# Reshaping a minibinder against a bacterial tRNA synthetase domain

The surface this binder covered was mostly helical, with leucines and aromatic rings lying among charged side chains and a few loops. It belongs to a bacterial protein containing a class I aminoacyl-tRNA synthetase anticodon-binding domain. The 64-residue minibinder met it mainly with two helices.

Target sequence: MDVFDLPQILRHNARFDLTKLQWLNGEYIRDLSADRFYELSVHALARAGIDTNPFPLAYVKAALDTCLGKVKLFSELPGYAGFYFVEEVSCDTEAAQKLFTPEAKPHLLKLRDALNQLTVFDAPTLETTLKDIARQLGIKPAALVHPVRLACTGKGAGPSLYHLLEVLGRTRVLQRLDRALTRVA

Starting binder: ESLMHQVGKAAVEYEVFGGSEESRRLFRELAEAFSAYNRDPSPERRERLERAAEALERSLERER

Computed backbone of the complex, before any changes:
């Protein structure tokens, strides 16, 4: 009989049940009203050191709208949406080396210039523009989507790209693209 | 509101507002009561789980 295994067995069983409890957590979050989701989200972001107070309420709500139904734990929210509320994003050096390449640079510059000239900066127009640039360059849209997402969010996954770009707006999107272009190896 | 909804609510509120010694202790009791209920649902274990969720919610209300 191994008496020293008892605490690990109990801790292991608690972790299994805690995972199911976290699943219930996710179900409750999915059922929240939008207003309640916004309230709890602001608290969760603040707890992680992300202050939303400097931003217009309409911006905060638009950003959090892209997160509705996307998180199972509020502890995921800083990583999922924190990029909306920082001046500059950082990204993993390895990811940047893979996506901000000399080959990608002229592609990103062409897209950057097209985005700068848009009169309407909304999700449908952003999608059409990106896909048109990809077609003109003879590349797949993913070859633009992935580096743009990394540049704008610092992550490889997140909210719908064209909606997050619409929320960030032209100024932030161009600033983040320009920063990514300086990182081209 | 169903028992599972009440448990989920308490867990979310702990995630957002918890962190004290008292709230951590009450969350541990919630997790233990939930585990016991899932292994063998009974009226007694249902009551324990309901009381654990209520106690945690009250503790979090007092702390914020």
């Amino acid at each position: 009989m191994d008496v020293f295994d008892l605490p690990q067995i109990l801790r292991h069983n608690a972790r299994f049940d805690l995972t199911k409890l976290q699943w219930l957590n996710g179900e409750y979050i999915r059922d929240l009203s939008a207003d309640r989701f916004y309230e709890l989200s602001v608290h969760a972001l603040a707890r992680a050191g992300i202050d939303t107070n400097p931003f217009p309420l309409a911006y905060v709500k638009a950003a959090l709208d892209t997160c509705l139904g996307k998180v199972k734990l509020f502890s995921e929210l800083p990583g999922y949406a924190g990029f909306y509320f920082v001046e500059e994003v950082s990204c993993d050096t390895e990811a940047a080396q893979k996506l901000f390449t000399p080959e990608a640079k002229p592609h990103l510059l062409k897209l950057r210039d097209a985005l700068n000239q848009l009169t309407v900066f909304d999700a449908p127009t952003l999608e059409t523009t990106l896909k048109d640039i990809a077609r003109q360059l003879g590349i797949k849209p993913a070859a633009l989507v992935h580096p743009v997402r990394l540049a704008c969010t610092g992550k490889g996954a997140g909210p719908s790209l064209y909606h997050l770009l619409e929320v960030l707006g032209r100024t932030r999107v161009l600033q983040r693209l320009d920063r990514a272009l300086t990182r081209v190896a | 509101e169903s028992l599972m909804h009440q448990v989920g609510k308490a867990a979310v509120e702990y995630e957002v507002f918890g962190g004290s010694e008292e709230s951590r202790r009450l969350f541990r009791e919630l997790a233990e009561a939930f585990s016991a209920y899932n292994r063998d649902p009974s009226p007694e274990r249902r009551e324990r789980l309901e009381r654990a969720a209520e106690a945690l919610e009250r503790s979090l209300e007092r702390e914020r």

Every structure and every effect on binding here was computed rather than measured. Each step applied a set of replacements to the baseline, the best design up to that point.

## Step 1: Lys9→Thr + Glu15→Ser + Phe17→Leu

These replacements produced much weaker predicted binding, and the starting design remained the baseline. On the binder's first helix, Lys9 had rested against target Tyr28, and Phe17 against target Leu40 and His43. Glu15 had hydrogen-bonded to target Asn25, Ser75 and the backbone of Phe74 and Ser75. Shorter side chains may have fallen short of these partners, but the variant could not be placed reliably enough to tell.

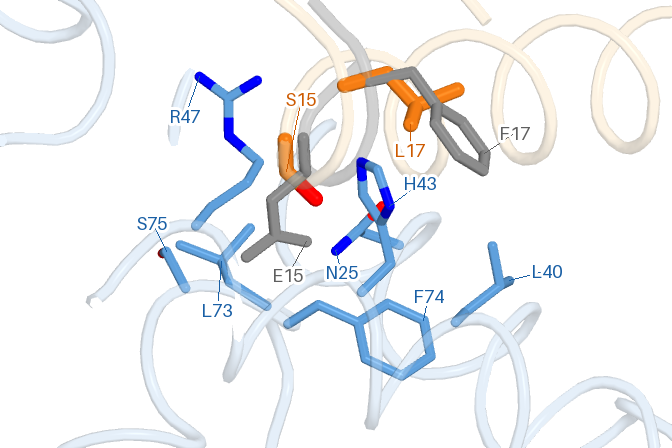
Binder Glu15→Ser + Phe17→Leu near target Leu40, His43, Phe74 and Ser75, with old side chains gray, new ones orange and target residues blue. These views use one predicted model apiece and draw its polar contacts as dashes; a bond that most other predictions lack is treated as absent in the text.

## Step 2: Gly8→Ala + Ala11→Ser

Against the baseline, this variant was predicted to bind far more tightly, and it became the new baseline. Gly8 had only grazed target Leu24 and Tyr28, whereas alanine packed against both. Ser11 kept the contact with target Leu21 and added a hydrogen bond to target Asn25, which lost its bonds to binder Val12 and Glu15. Alanine also favors a helix more than glycine does. Snugger packing, a steadier helix or the new bond could each have contributed.

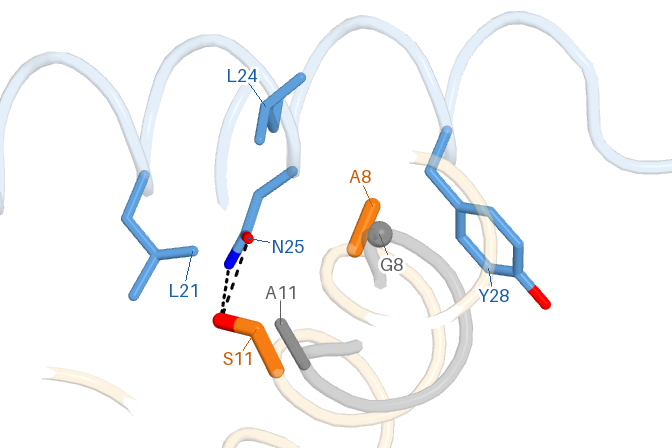
Binder Gly8→Ala + Ala11→Ser with target Leu21, Leu24, Asn25 and Tyr28.

## Step 3: His5→Arg + Lys9→Arg + Ala31→Phe

With these in place, predicted binding rose, and all three were carried into the baseline. Both arginines kept their predecessors' contact with target Tyr28, and Arg5 added a salt bridge to target Asp31. On the second helix, Ala31 had scarcely reached target Ala14, but phenylalanine spread across target Ile9, Ala14, Asp17 and Leu18. Binder Asn38 and Arg39 also gained polar contacts with target Asp17. The ring plausibly filled a greasy hollow, though the arginines may share the credit.

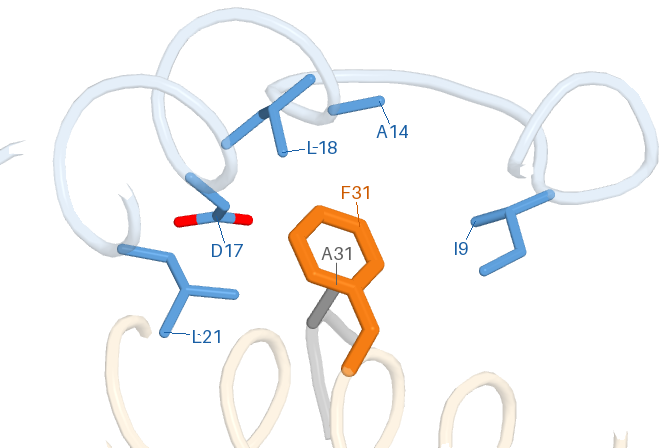
Binder Ala31→Phe with target Ile9, Ala14, Asp17 and Leu18.

## Step 4: Ala8→Lys + Phe17→Leu

Swapping these in left a much weaker binder in the prediction, so the baseline stood. No trustworthy arrangement of the complex emerged. Ala8 had sat against target Leu24 and Tyr28, where a long, charged lysine might not fit. Leucine at 17 also removed the ring lying on target Leu40 and His43, so either replacement could have been responsible.

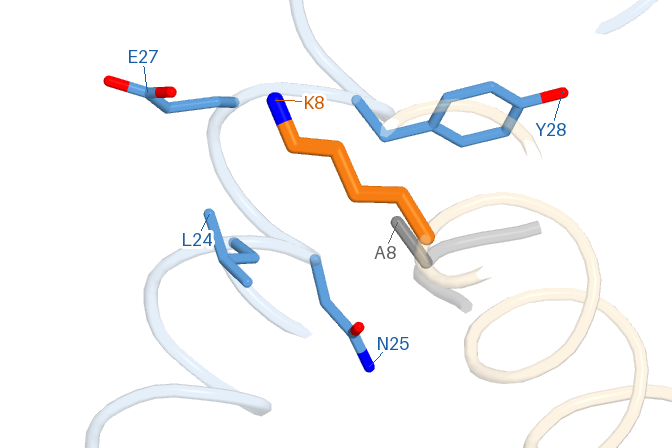
Binder Ala8→Lys with target Leu24, Asn25, Glu27 and Tyr28.

## Step 5: Arg9→Trp + Phe34→Trp + Asn38→Asp

This trio sharply compromised the computed affinity and was dropped. Trp9 still lay on target Tyr28, and Trp34 on target Lys20, Leu21 and Leu24, though no longer on Asp17. Asp38 traded hydrogen bonds to target Asp17 and Lys20 for a salt bridge to Lys20, bringing a negative charge near Asp17. Binder Met4, Ser11 and Phe31 each lost some packing, suggesting a wider disturbance with no clear single cause.

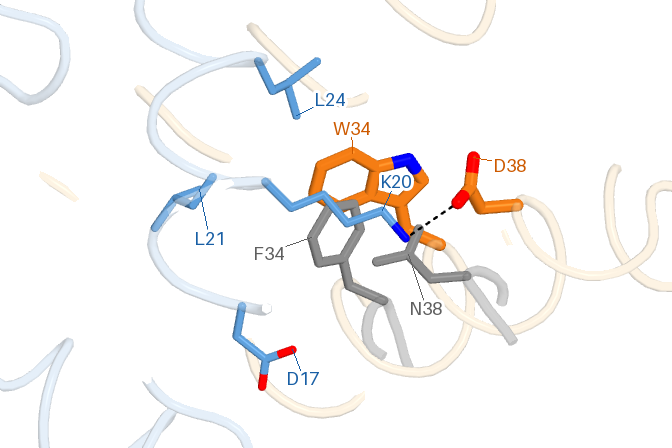
Binder Phe34→Trp + Asn38→Asp with target Asp17, Lys20, Leu21 and Leu24.

## Step 6: Phe27→Tyr + Asn38→Leu

This variant was predicted to bind about as strongly as the baseline, which was retained. Phe27 had packed against target Phe4, Leu6 and Leu21, while tyrosine only brushed Leu21. Leu38 lay against target Asp17 and Lys20 without asparagine's hydrogen bonds. Neither loss seemed costly, unless the effects offset each other.

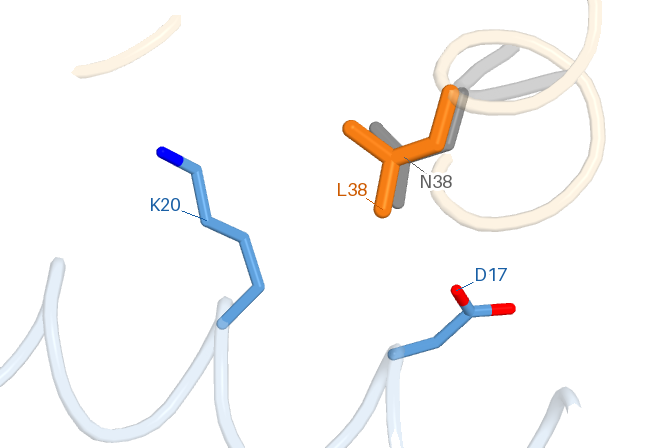
Binder Asn38→Leu with target Asp17 and Lys20.

## Step 7: Arg28→Gly + Ser42→Thr

The pair left modelled binding essentially unaltered and was not kept. Glycine gave up Arg28's contact with target Ile9, which apparently mattered little. Binder position 42, in a loop, made no lasting contact as serine or threonine.

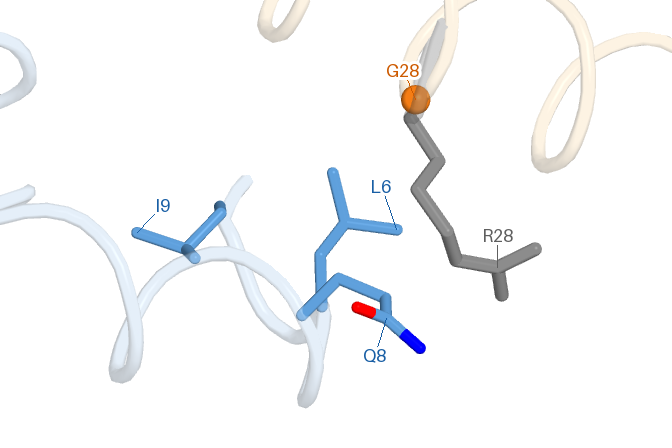
Binder Arg28→Gly with target Leu6, Gln8 and Ile9.

## Step 8: Glu13→Arg + Ser35→Arg + Arg39→Leu

Variant and baseline were predicted to bind about equally, so the baseline stayed. Arg13 turned a salt bridge with target Arg36 into a meeting of like charges, and Leu39 gave up the bridge to target Asp17. However, Arg35 replaced serine's hydrogen bond to Asp17 with its own salt bridge and packed against target Leu10 and Ala14. Gains and losses may have balanced.

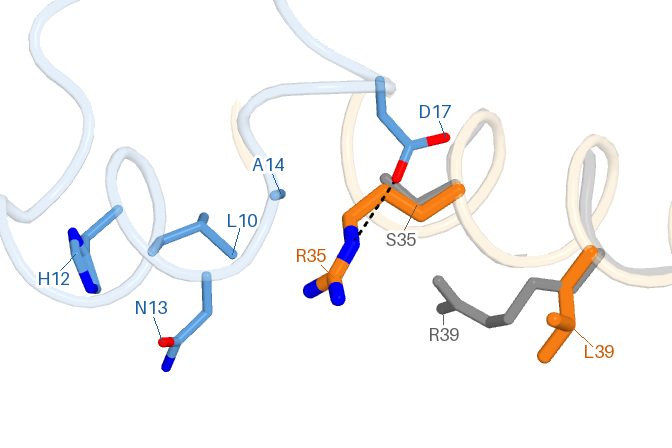
Binder Ser35→Arg + Arg39→Leu with target Leu10, Ala14 and Asp17.

## Step 9: Phe31→Val + Phe34→His

With these replacements, predicted binding fell, and they were discarded. Valine lost the ring's broad packing and only skimmed target Leu18 and Leu21. His34 still met target Lys20, Leu21 and Leu24, but offered the leucines a more polar ring. The polar contacts of binder Asn38 and Arg39 vanished too, as though the second helix sat less securely.

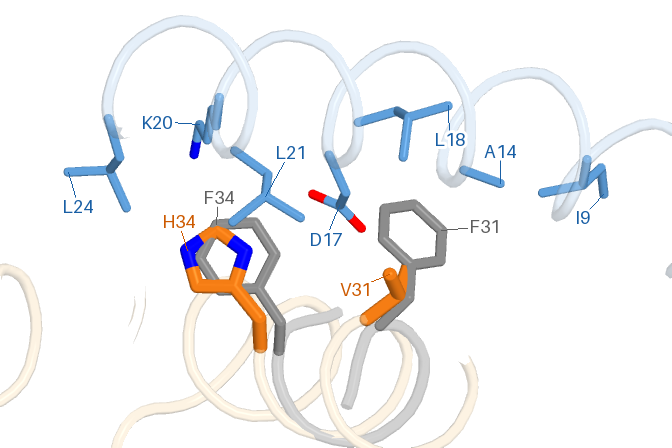
Binder Phe31→Val + Phe34→His with target Ile9, Leu18, Leu21 and Leu24.

## Step 10: Arg28→Gly + Asn38→Leu

Swapping in this pair gave a roughly equal binder by prediction, and the baseline held. Position 28 again let go of target Ile9, and Leu38 packed on target Asp17 and Lys20 without hydrogen bonds. With different partner replacements than before, both still appeared tolerable.

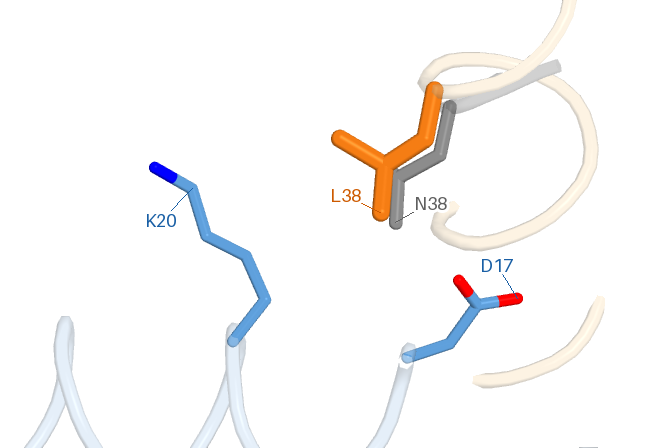
Binder Asn38→Leu beside target Asp17 and Lys20.

## Step 11: Val7→Trp + Val16→Ser + Asn38→Arg

Introduced together, these severely reduced the predicted affinity and were set aside. The variant's position on the target was too uncertain to read contacts from. Val16 had nestled among target Leu40, His43 and Phe74, a setting probably ill suited to small, polar serine. Yet bulky tryptophan at 7, formerly just grazing target Leu21, or arginine at 38, near the positive target Lys20, might also have interfered.

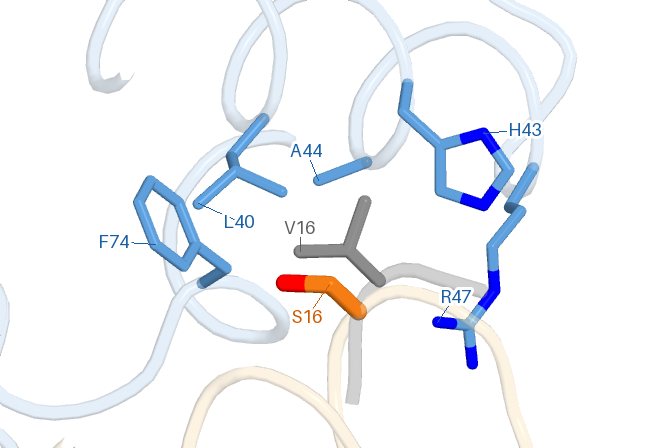
Binder Val16→Ser with target Leu40, His43, Arg47 and Phe74.

## Step 12: Glu32→Ala + Asn38→Leu

This variant was expected to bind about as well as the baseline and did not replace it. Neither residue at binder position 32 engaged the target consistently, and Leu38 packed only on target Asp17. This came close to testing position 38 alone, suggesting its hydrogen bonds were dispensable.

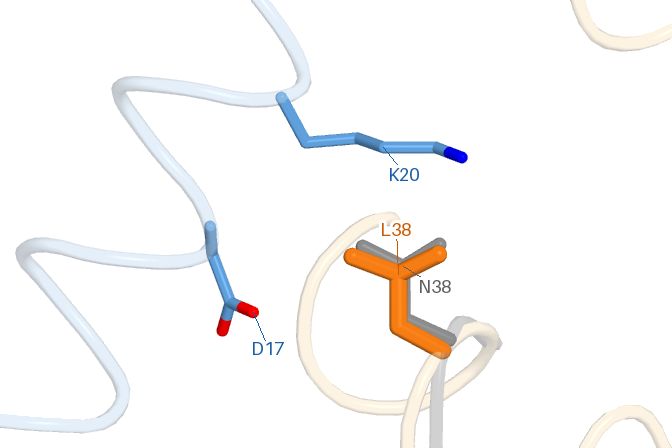
Binder Asn38→Leu alongside target Asp17 and Lys20.

## Step 13: Arg24→Lys + Arg28→Glu + Phe34→Trp

These produced little change in predicted binding and were not adopted. Lys24 lost the salt bridge to target Asp5, and Glu28 the contact with target Ile9. Trp34 preserved packing on target Asp17, Lys20, Leu21 and Leu24 and hydrogen-bonded to the Asp17 backbone. Tryptophan could evidently fit here, pointing to the other replacements, or their combination with it, in step 5.

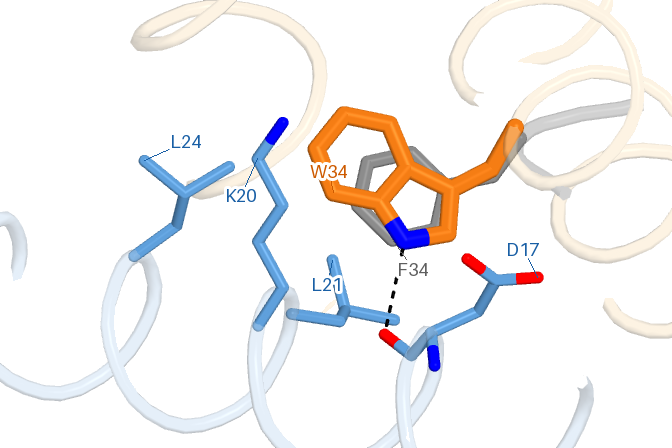
Binder Phe34→Trp with target Asp17, Lys20, Leu21 and Leu24.

## Step 14: Tyr14→Phe + Arg24→Lys

Compared with the baseline, this variant bound about the same in the model, and it was not kept. Tyr14 had lain on target Phe4, whereas phenylalanine made only a glancing contact with target Arg47. Lys24 again missed target Asp5. The grip on that target loop seemed to contribute little.

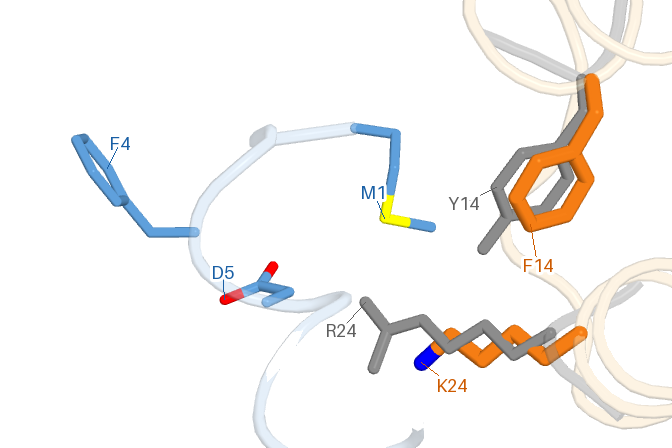
Binder Tyr14→Phe + Arg24→Lys with target Met1, Phe4 and Asp5.

## Step 15: Phe17→Glu + Phe31→Glu

With both glutamates in place, predicted binding fell steeply, and the baseline remained. Glu17 left target Leu40 and hardly reached His43 or Arg47, forming no salt bridge with that arginine. Glu31 lost the packing on target Ile9, Ala14 and Asp17 and just grazed Leu18 and Leu21. Charged groups probably made poor substitutes for rings on these largely nonpolar patches, though their separate costs were unknown.

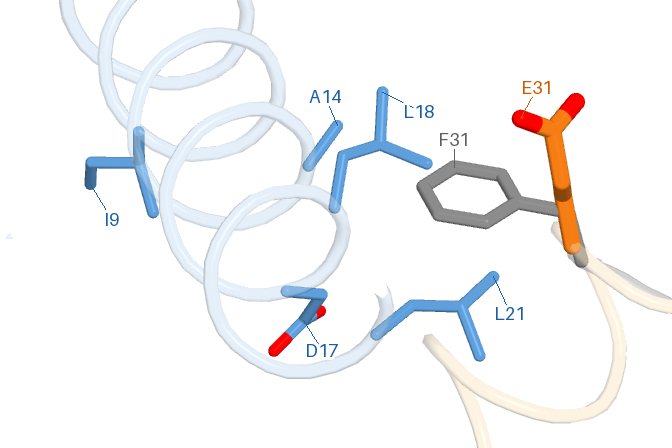
Binder Phe31→Glu with target Ile9, Ala14, Asp17 and Leu18.

## Step 16: Val16→Gln + Phe27→Leu

Swapping these in gave a far weaker predicted binder, which was discarded. Gln16 stayed against target His43 and Phe74 but exchanged packing on Leu40 for a hydrogen bond to its backbone. Binder Phe17 also lost target Leu40, and binder Glu13 its bridge to target Arg36. Leu27 fell away from target Phe4, Leu6 and Leu21. Since tyrosine at 27 had shed similar contacts without evident harm, glutamine was the likelier cause.

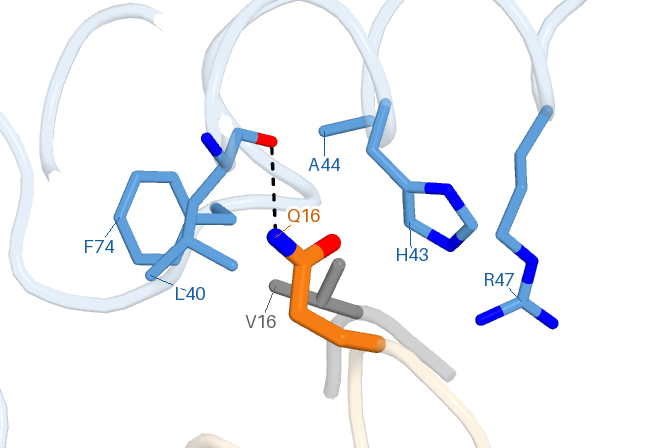
Binder Val16→Gln with target Leu40, His43, Arg47 and Phe74.

## Step 17: Tyr14→Ala + Arg28→Val + Phe31→Leu

This set lowered the computed affinity and was not carried forward. Ala14 still touched target Phe4, while Val28 only brushed target Ile9. Leu31 made faint contacts with target Ile9, Leu10 and Leu21 in place of the ring's broad packing, and binder Asn38 and Arg39 again lost their polar contacts. Given the earlier tolerance at 14 and 28, losing Phe31 was the most plausible explanation.

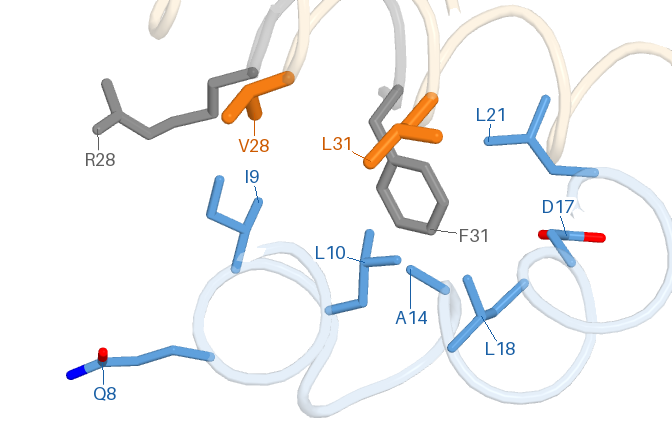
Binder Arg28→Val + Phe31→Leu with target Ile9, Ala14, Asp17 and Leu18.

## Step 18: Ala8→Arg + Glu15→Asp

This variant was predicted to bind far less strongly than the baseline and was dropped. It had no dependable placement on the target. Arginine may have crowded target Leu24 and Tyr28. Aspartate kept glutamate's charge but, one carbon shorter, may have been unable to reach the backbone of target Phe74 and Ser75.

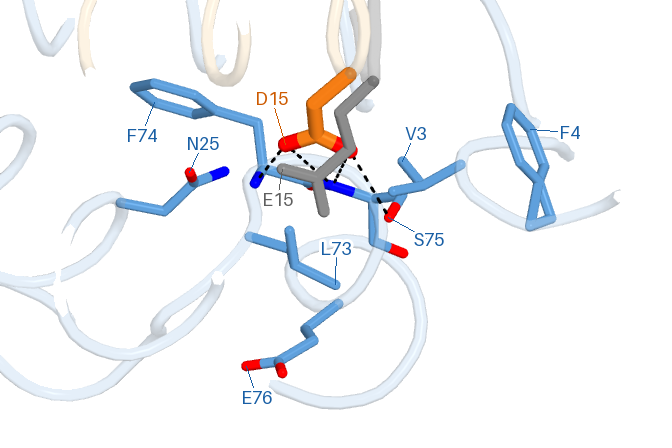
Binder Glu15→Asp with target Leu73, Phe74 and Ser75.

## The final design

The best design came from step 3 and carried His5→Arg + Gly8→Ala + Lys9→Arg + Ala11→Ser + Ala31→Phe. It had a confidently modelled interface and was predicted to bind far better than the starting design.

Final binder: ESLMRQVARASVEYEVFGGSEESRRLFRELFEAFSAYNRDPSPERRERLERAAEALERSLERER

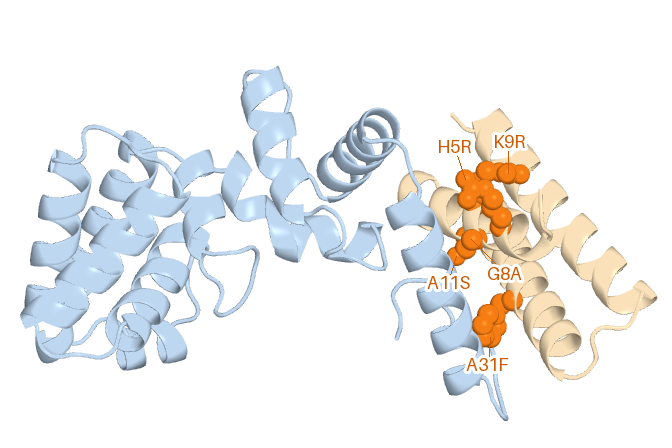
The final complex, with the target pale blue, the binder pale orange and side chains that differ from the start as orange spheres.

## What this target wants from a binder

On the binder's first helix, the predictions favored small residues at 8 and 11: alanine against target Leu24 and Tyr28, and serine bonding to target Asn25. They favored keeping Glu15 for the backbone of target Phe74 and Ser75, Val16 among target Leu40, His43 and Phe74, and Phe17 on target Leu40 and His43. Arginines at 5 and 9 suited target Tyr28, with Arg5 also reaching Asp31.

On the second helix, they favored phenylalanine at 31 over target Ile9, Ala14 and Leu18, and a large aromatic at 34 over target Leu21 and Leu24. Binder positions 14, 24, 28, 32 and 42 looked more forgiving, and 38 accepted leucine.

The variants with weaker predictions suggest avoiding long, charged residues at 8, shorter ones at 15, polar ones at 16, and loss of the rings at 17 and 31. Because replacements always came in groups, these preferences are inferences, but together they favor close nonpolar packing over most individual salt bridges.